Designing a minibinder against the Ku domain

The target was the Ku domain of the non-homologous end joining protein Ku from Heliobacterium modesticaldum.

Target sequence: ISFGLVHIPIKLFAATEEKDVRFHLLHKECHNPIQYQKRCPYCDREVTPEEIVKGFEYDKGRYVIITQEELEGLAPEGSRSIDIQSFVALKEIDPIFFVKTYYLSPDQHGQKAYALLRNALRETDRLALARVILRTKEALVALRVYGKGLAMHTMLYPEEIRSMEPL

Starting binder sequence: QEFVRYSDLSRRERRSFRALALSYYLMKNNIELYDDGEELVIRVRNVRDYREDGKDVYEFRFPDPLDPDYDIYVVITFDDDYNVDVDVYEVRR

Backbone model:
Amino acid sequence: ISFGLVHIPIKLFAATEEKDVRFHLLHKECHNPIQYQKRCPYCDREVTPEEIVKGFEYDKGRYVIITQEELEGLAPEGSRSIDIQSFVALKEIDPIFFVKTYYLSPDQHGQKAYALLRNALRETDRLALARVILRTKEALVALRVYGKGLAMHTMLYPEEIRSMEPL
Amino acid sequence: QEFVRYSDLSRRERRSFRALALSYYLMKNNIELYDDGEELVIRVRNVRDYREDGKDVYEFRFPDPLDPDYDIYVVITFDDDYNVDVDVYEVRR
């Protein structure tokens, strides 16, 4: 968590989980699990994992090859940066904007700073509006007091909410 | 839990703690500090830190942003369960 010169080390956990039943695909006759084989239709043969590269489609049928090194440079280091933009009254945020919830816990040496931030939000009835990079995408989030800790809610931008007028 | 001296914190941790103490005061009193495109700086000092009666205490002082004749004195207390208590005083400069 950061805002201005404040930095609080935290860990992020999904607060909800999907309880889906997972099925394995089995061969009808022998009841053994099946395997998917990756095949190049243009070369008309099976390809090994070592023969496969990642590409980003920038236009229909047009790709840029992306190396593992380039992916590592784009990805997960941004996931640690929750940048608080402002503190707003809790009552000012409509729950329709909330999408997914995460719990925050203090990381090494962050316990006192985490507790002080939590206490400040609790005593003022505020939440923190922040930005975070989740994988490759920036998201708007709300940080608020939940129990003895903090929760983070991912949010929709106002323009992502359909108007009720055409309904 | 072990008492951590303020002076034993890293430079980043000390800067963060000072900034958080100031932010607590500003938020509690509904004070917004604006500078058109420039970072507004209020110098926050750690005055002292100690452990007493099973609690860790950190004391900070900074100029009152609303009154040039006063400083703000903030006393932050943590118990071993990380329950927080904050006392704020005005002190004539």

Every structure and every effect on binding described here was computed, not measured in an experiment.

Step 1. In the mutant carrying R12Q, I76V and V86I, predicted binding was enhanced over the starting design. On the binder's helix, Q12 still lay against target H7 but lacked the arginine's hydrogen bond to it. On the strands, V76 kept its contact with target L116, and I86 packed against that leucine, which V86 had only grazed. The longer isoleucine may have improved the hydrophobic fit, although its effect was not isolated. This variant became the parent, the design on which further substitutions were made.

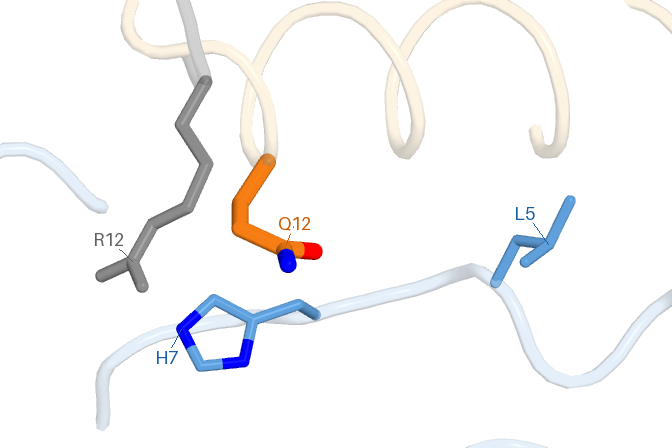
R12Q beside target L5 and H7, with the old side chain in gray, the new one in orange and target residues in blue. These views use one predicted model apiece and draw its polar contacts as dashes; some don't hold up in repeat predictions, and the text doesn't count them.

Step 2. The E13N, D56V, Y82F variant was examined next, and the prediction was a large loss of binding relative to the parent. It could not be placed reliably on the target, so only the old contacts offered clues. Binder E13 had touched target H109, D56 had formed a salt bridge with target K112, and Y82 had rested on target Q111 and K112. Valine cannot pair with a lysine's charge, making the salt bridge one plausible source of the loss. The parent was kept.

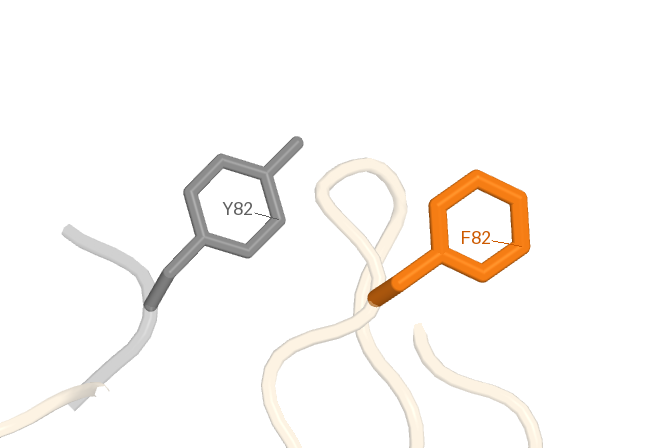
Y82F, with the parent superimposed on the variant and no target residue near enough to be drawn.

Step 3. Had the binder taken on M27W and F78Q, the expected result would have been a severe loss of binding. In the parent, helix residue M27 lay against target F87, T124 and R126, while strand residue F78 covered target K112 and L116. The variant had no dependable pose. A rigid indole may have fitted poorly where flexible methionine sat, or polar glutamine may have been a poor partner for leucine. Neither substitution was retained.

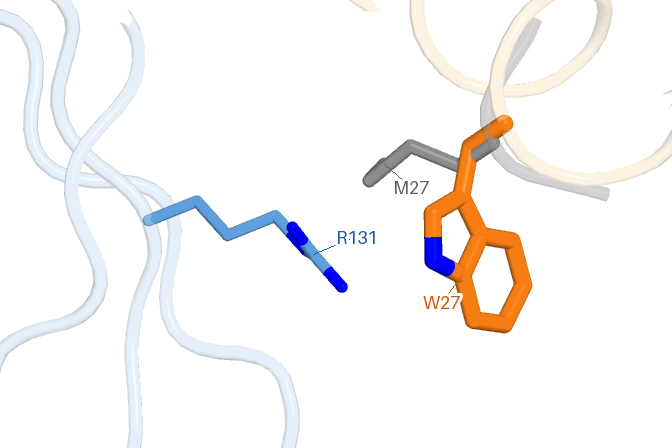
M27W and target R131, with the parent superimposed on the variant.

Step 4. With E13N, S23V and I86L, predicted binding was diminished. Binder N13 hydrogen-bonded to the backbone of target H109, where glutamate had simply packed. Further along the helix, V23 reached target F3 as well as F87, although binder L26 lost its own contact with F3. Binder L86 met target L116 as isoleucine had. These contacts did not explain the decline, and the parent stood.

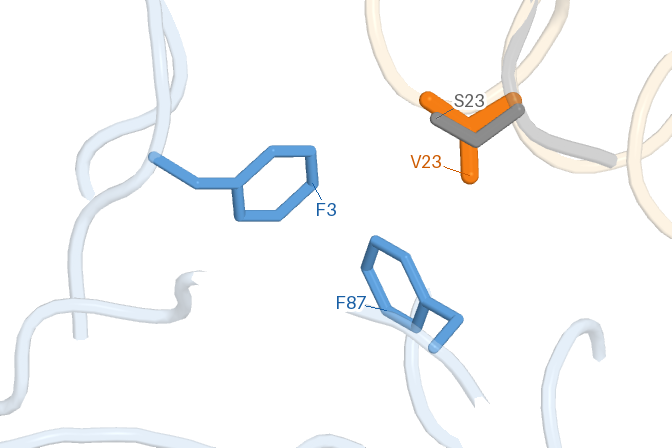
S23V with target F3 and F87.

Step 5. For the Q12V, F17Y, F78W variant, the computed result was weaker binding than the parent's. All three positions kept their target partners: H7 for V12, K112 and A113 for Y17, and K112 and L116 for W78, which added a hydrogen bond to the K112 backbone. Elsewhere, binder Y24 lost its hydrogen bond to target E123, and binder S16 and L26 lost contact with target V6 and F3, respectively. Although other contacts appeared, the larger aromatics may have nudged the helix out of its preferred seat. The variant was dropped.

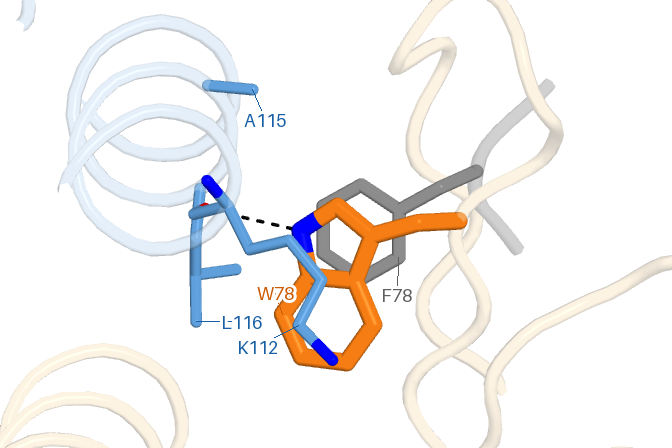
F78W with target K112, A115 and L116.

Step 6. Adopting Y24F and K28Q would have brought a loss of predicted binding. On the binder's helix, F24 still lay over target A120 and E123 and also reached T124, but without a hydroxyl it could not hydrogen-bond to E123. Binder position 28 only brushed the target as either lysine or glutamine. The missing hydroxyl was therefore the likelier cause, though it was not tested alone. The parent remained.

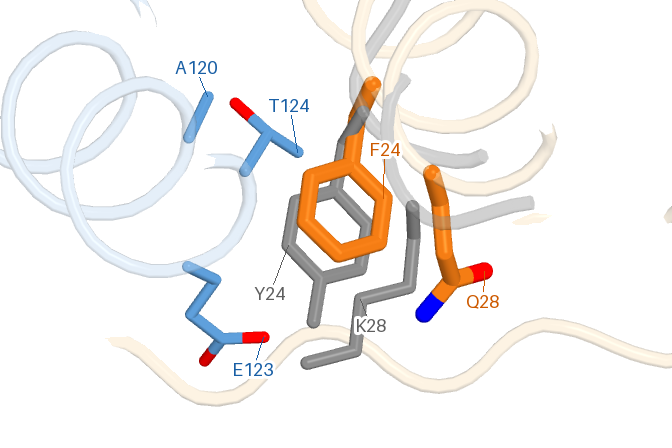
Y24F and K28Q with target A120, E123 and T124.

Step 7. In the M27G, F78I mutant, modelled binding was sharply diminished, and no trustworthy complex emerged. Glycine removed the side chain that had spanned target F87, T124 and R126, and it also tends to destabilize helices. Isoleucine kept binder position 78 hydrophobic but gave up the ring beside target K112 and L116. As in step 3, the result suggested that at least one of binder M27 and F78 was hard to replace. Both were kept.

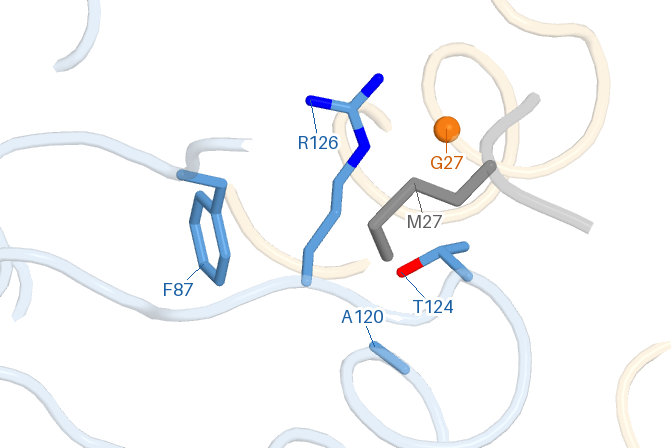
M27G with target F87, A120, T124 and R126.

Step 8. When binding was computed for the S23F, I86V variant, the result was near parity with the parent. Binder F23 touched target F3 and F87, whereas serine had touched only F87, and the shorter V86 scarcely reached target L116. Binder F17 also exchanged target K112 and A113 for L116. New aromatic packing may have offset what was lost, or neither substitution may have mattered much. The parent was not replaced.

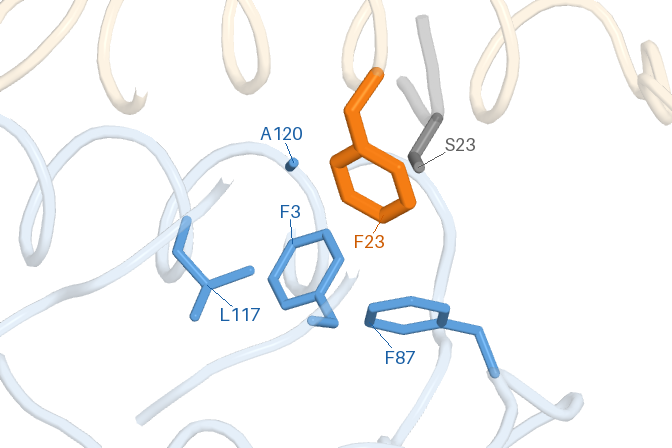
S23F with target F3, F87, L117 and A120.

Step 9. Giving the binder F17L, L26A and V76I produced an improvement in predicted binding. On the helix, L17 kept the phenylalanine's contacts with target K112 and A113, while A26 let go of target F3. The restored I76 met target L116, as valine had. Binder V4 and L20 gained contacts with target K112 and A113, respectively, and Q12 bonded to the target L5 backbone, though a few other contacts disappeared. The smaller leucine may have let the helix settle better, but the credit could not be divided. All three substitutions entered the new parent.

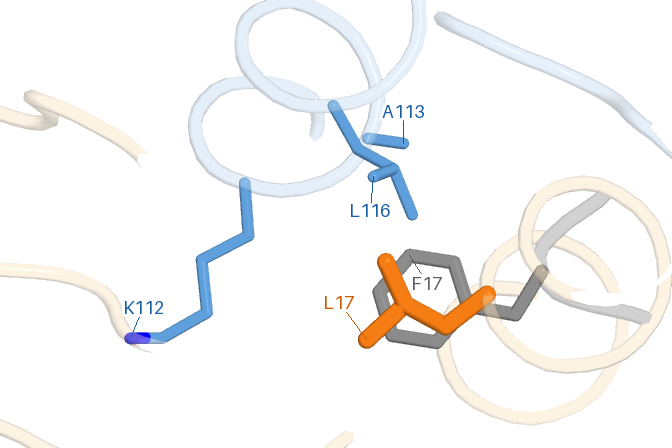
F17L with target K112, A113 and L116.

Step 10. With S16I, Y24T and K28L, expected binding was greatly reduced, and the binder's placement became uncertain. In the parent, S16 sat against target V6 and hydrogen-bonded to the backbone of target H7, while Y24 covered target A120, E123 and T124 and bonded to E123. Binder K28 was peripheral. Isoleucine may have crowded the target strand, and threonine was probably too short to stand in for tyrosine. None of the three was carried forward.

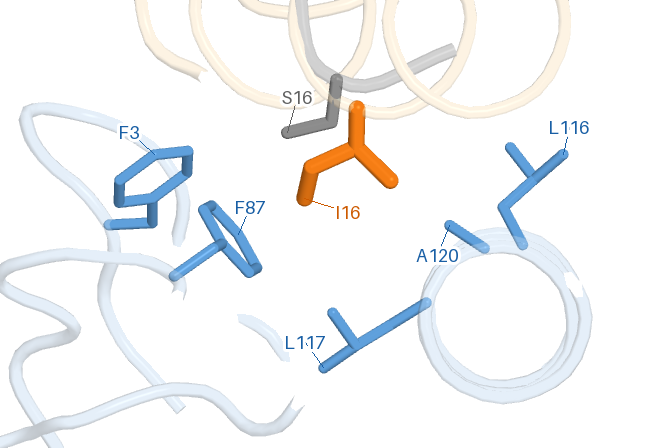
S16I and target F3, F87, L116, L117 and A120, with the parent superimposed on the variant.

Step 11. For the L9I, D36N variant, the prediction was a gain in binding over the parent. Both positions lay in binder loops. I9 packed against target K112 as leucine had, and position 36 made no lasting target contact before or after. The visible change was at binder E13, which left target H109, packed against G110 and gained hydrogen bonds to the backbone of Q111 and K112. An indirect adjustment of the nearby helix was thus a possible explanation. This variant became the parent.

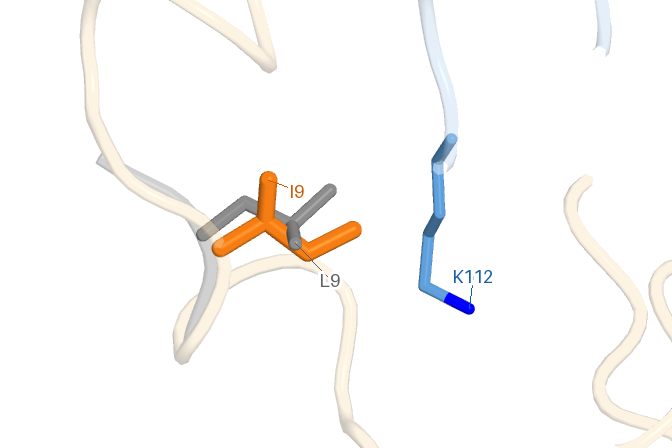
L9I with target K112.

Step 12. Had the binder acquired I9E, E13Y and Y82L, predicted binding would have fallen steeply. No reliable pose was found. In the parent, E13 hydrogen-bonded to the backbone of target Q111, K112 and A113 at the start of a helix, a setting that generally suits a carboxylate and that tyrosine probably could not exploit. The other substitutions put a charge where binder I9 had packed against target K112 and removed the ring beside target Q111 and K112. Any of these could have contributed, and the parent stayed.

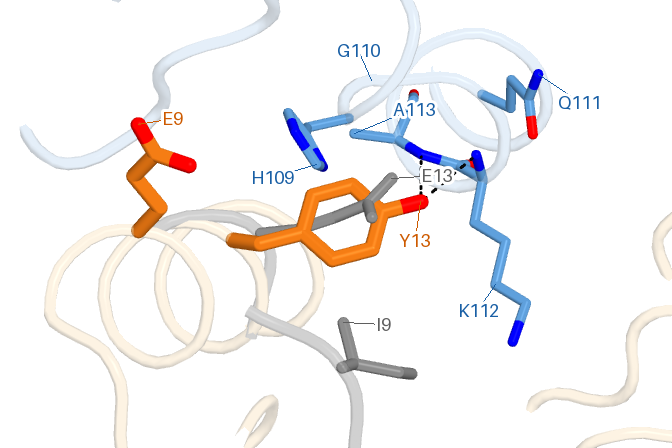
E13Y and I9E with target H109, G110, Q111, K112 and A113.

Step 13. In the L17T, Y24T, K28S mutant, computed binding was much weaker, with no well-defined complex. Binder L17 had lain against target K112, A113 and L116, and Y24 against target A120, E123 and T124, whereas K28 hardly touched the target. Two short, polar threonines probably removed much of this packing and may have weakened the binder's helix. Y24T had also accompanied the large loss in step 10, again with other substitutions. The parent was retained.

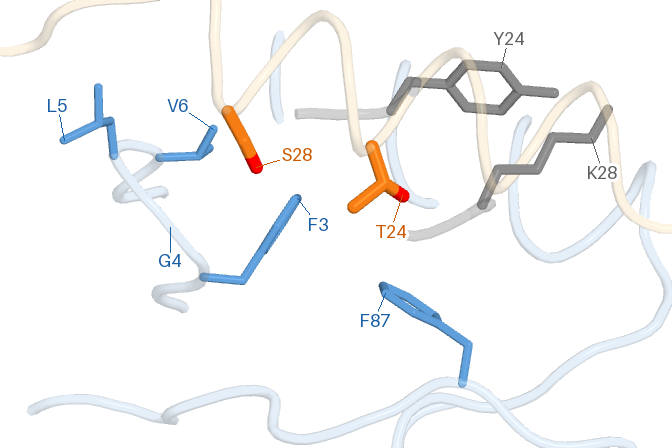
Y24T and K28S with target F3, G4, L5, V6 and F87, the parent being superimposed on the variant.

Step 14. Modelling the R15M, S16Y, I86Y variant gave a large loss of binding relative to the parent, and its position on the target was unresolved. Binder R15 had only skimmed target L5, but S16 had sat against target V6 and H7, and I86 against target L116. A bulky tyrosine may have lacked room at either of the latter two binder positions. The variant was discarded.

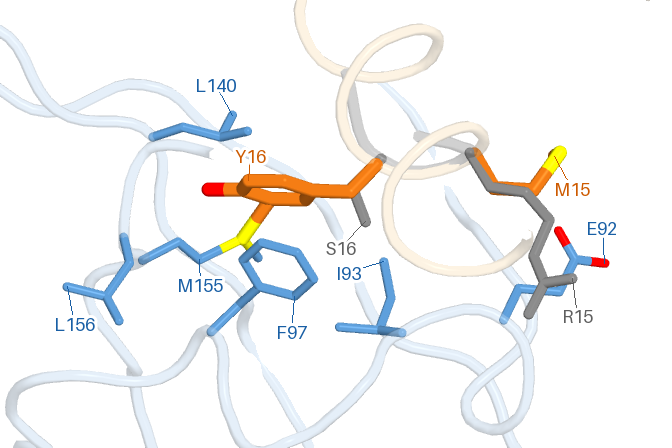
S16Y and R15M with target E92, I93, F97, L140, M155 and L156, the parent being superimposed on the variant.

Step 15. Taking on S16N, K28H and V84S would have cost the binder much of its predicted binding. N16 kept serine's contacts with target V6 and H7 and added A113, while H28 stayed marginal. S84 retained a backbone hydrogen bond to target N119 but lost valine's packing against A115 and N119. Binder E13 also lost its bond to target Q111, and binder V4 and Q12 parted from target K112 and H7, respectively. Lost hydrophobic packing at binder position 84, extra bulk at 16, or both may have been responsible. The parent was unchanged.

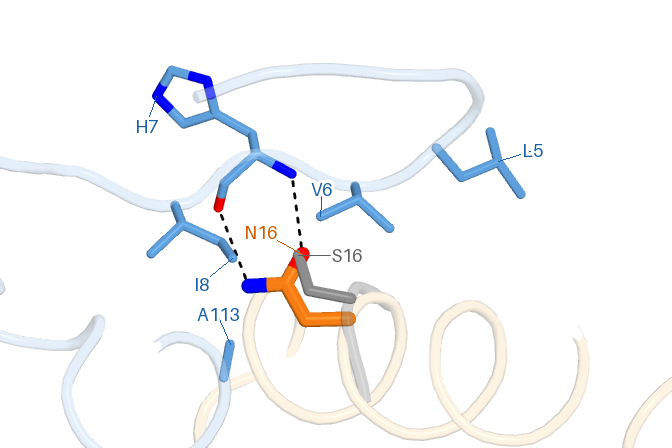
S16N with target L5, V6, H7, I8 and A113.

The best design was the parent established in step 11. It differed from the start by L9I, R12Q, F17L, L26A, D36N and V86I, and it was predicted to bind far better, with a confidently modelled interface.

Final binder sequence: QEFVRYSDISRQERRSLRALALSYYAMKNNIELYDNGEELVIRVRNVRDYREDGKDVYEFRFPDPLDPDYDIYVVITFDDDYNVDIDVYEVRR

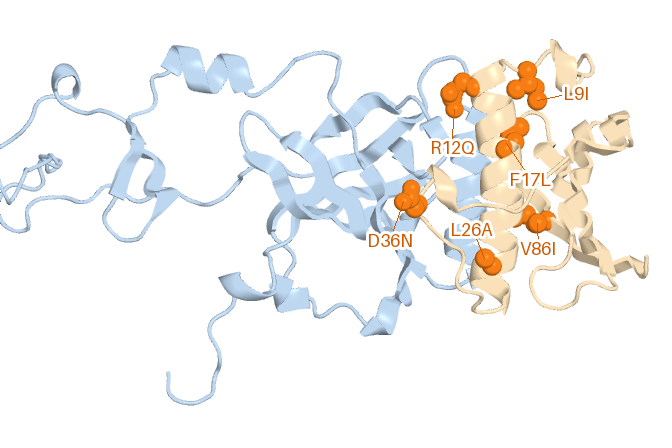
The final complex, with the target in pale blue, the binder in pale orange and side chains that differ from the start as orange spheres.

The predictions favored a binder that covered the target helix running from Q111 to T124 with mostly hydrophobic side chains. Aliphatic binder residues L17, L20, I76 and I86 gathered around target L116, with V84 against target A115 and N119. Target K112 was surrounded by binder V4 and I9, the aromatics Y58, F78 and Y82, and the acidic D56. At the far end, the binder's flexible M27 lay against target F87, T124 and R126.

The favored polar contacts came from a glutamate at binder position 13 facing the start of the target helix, a small serine at 16 beside the target H7 backbone, a tyrosine at 24 bonding to target E123, and an asparagine at 30 bonding to target R126. The predictions disfavored variants that enlarged binder S16, replaced E13, Y24, M27, F78 or Y82, removed the charge of D56, or put a small polar residue at 17 or 84. Because every substitution was made alongside others, these preferences remained inferences about the individual positions.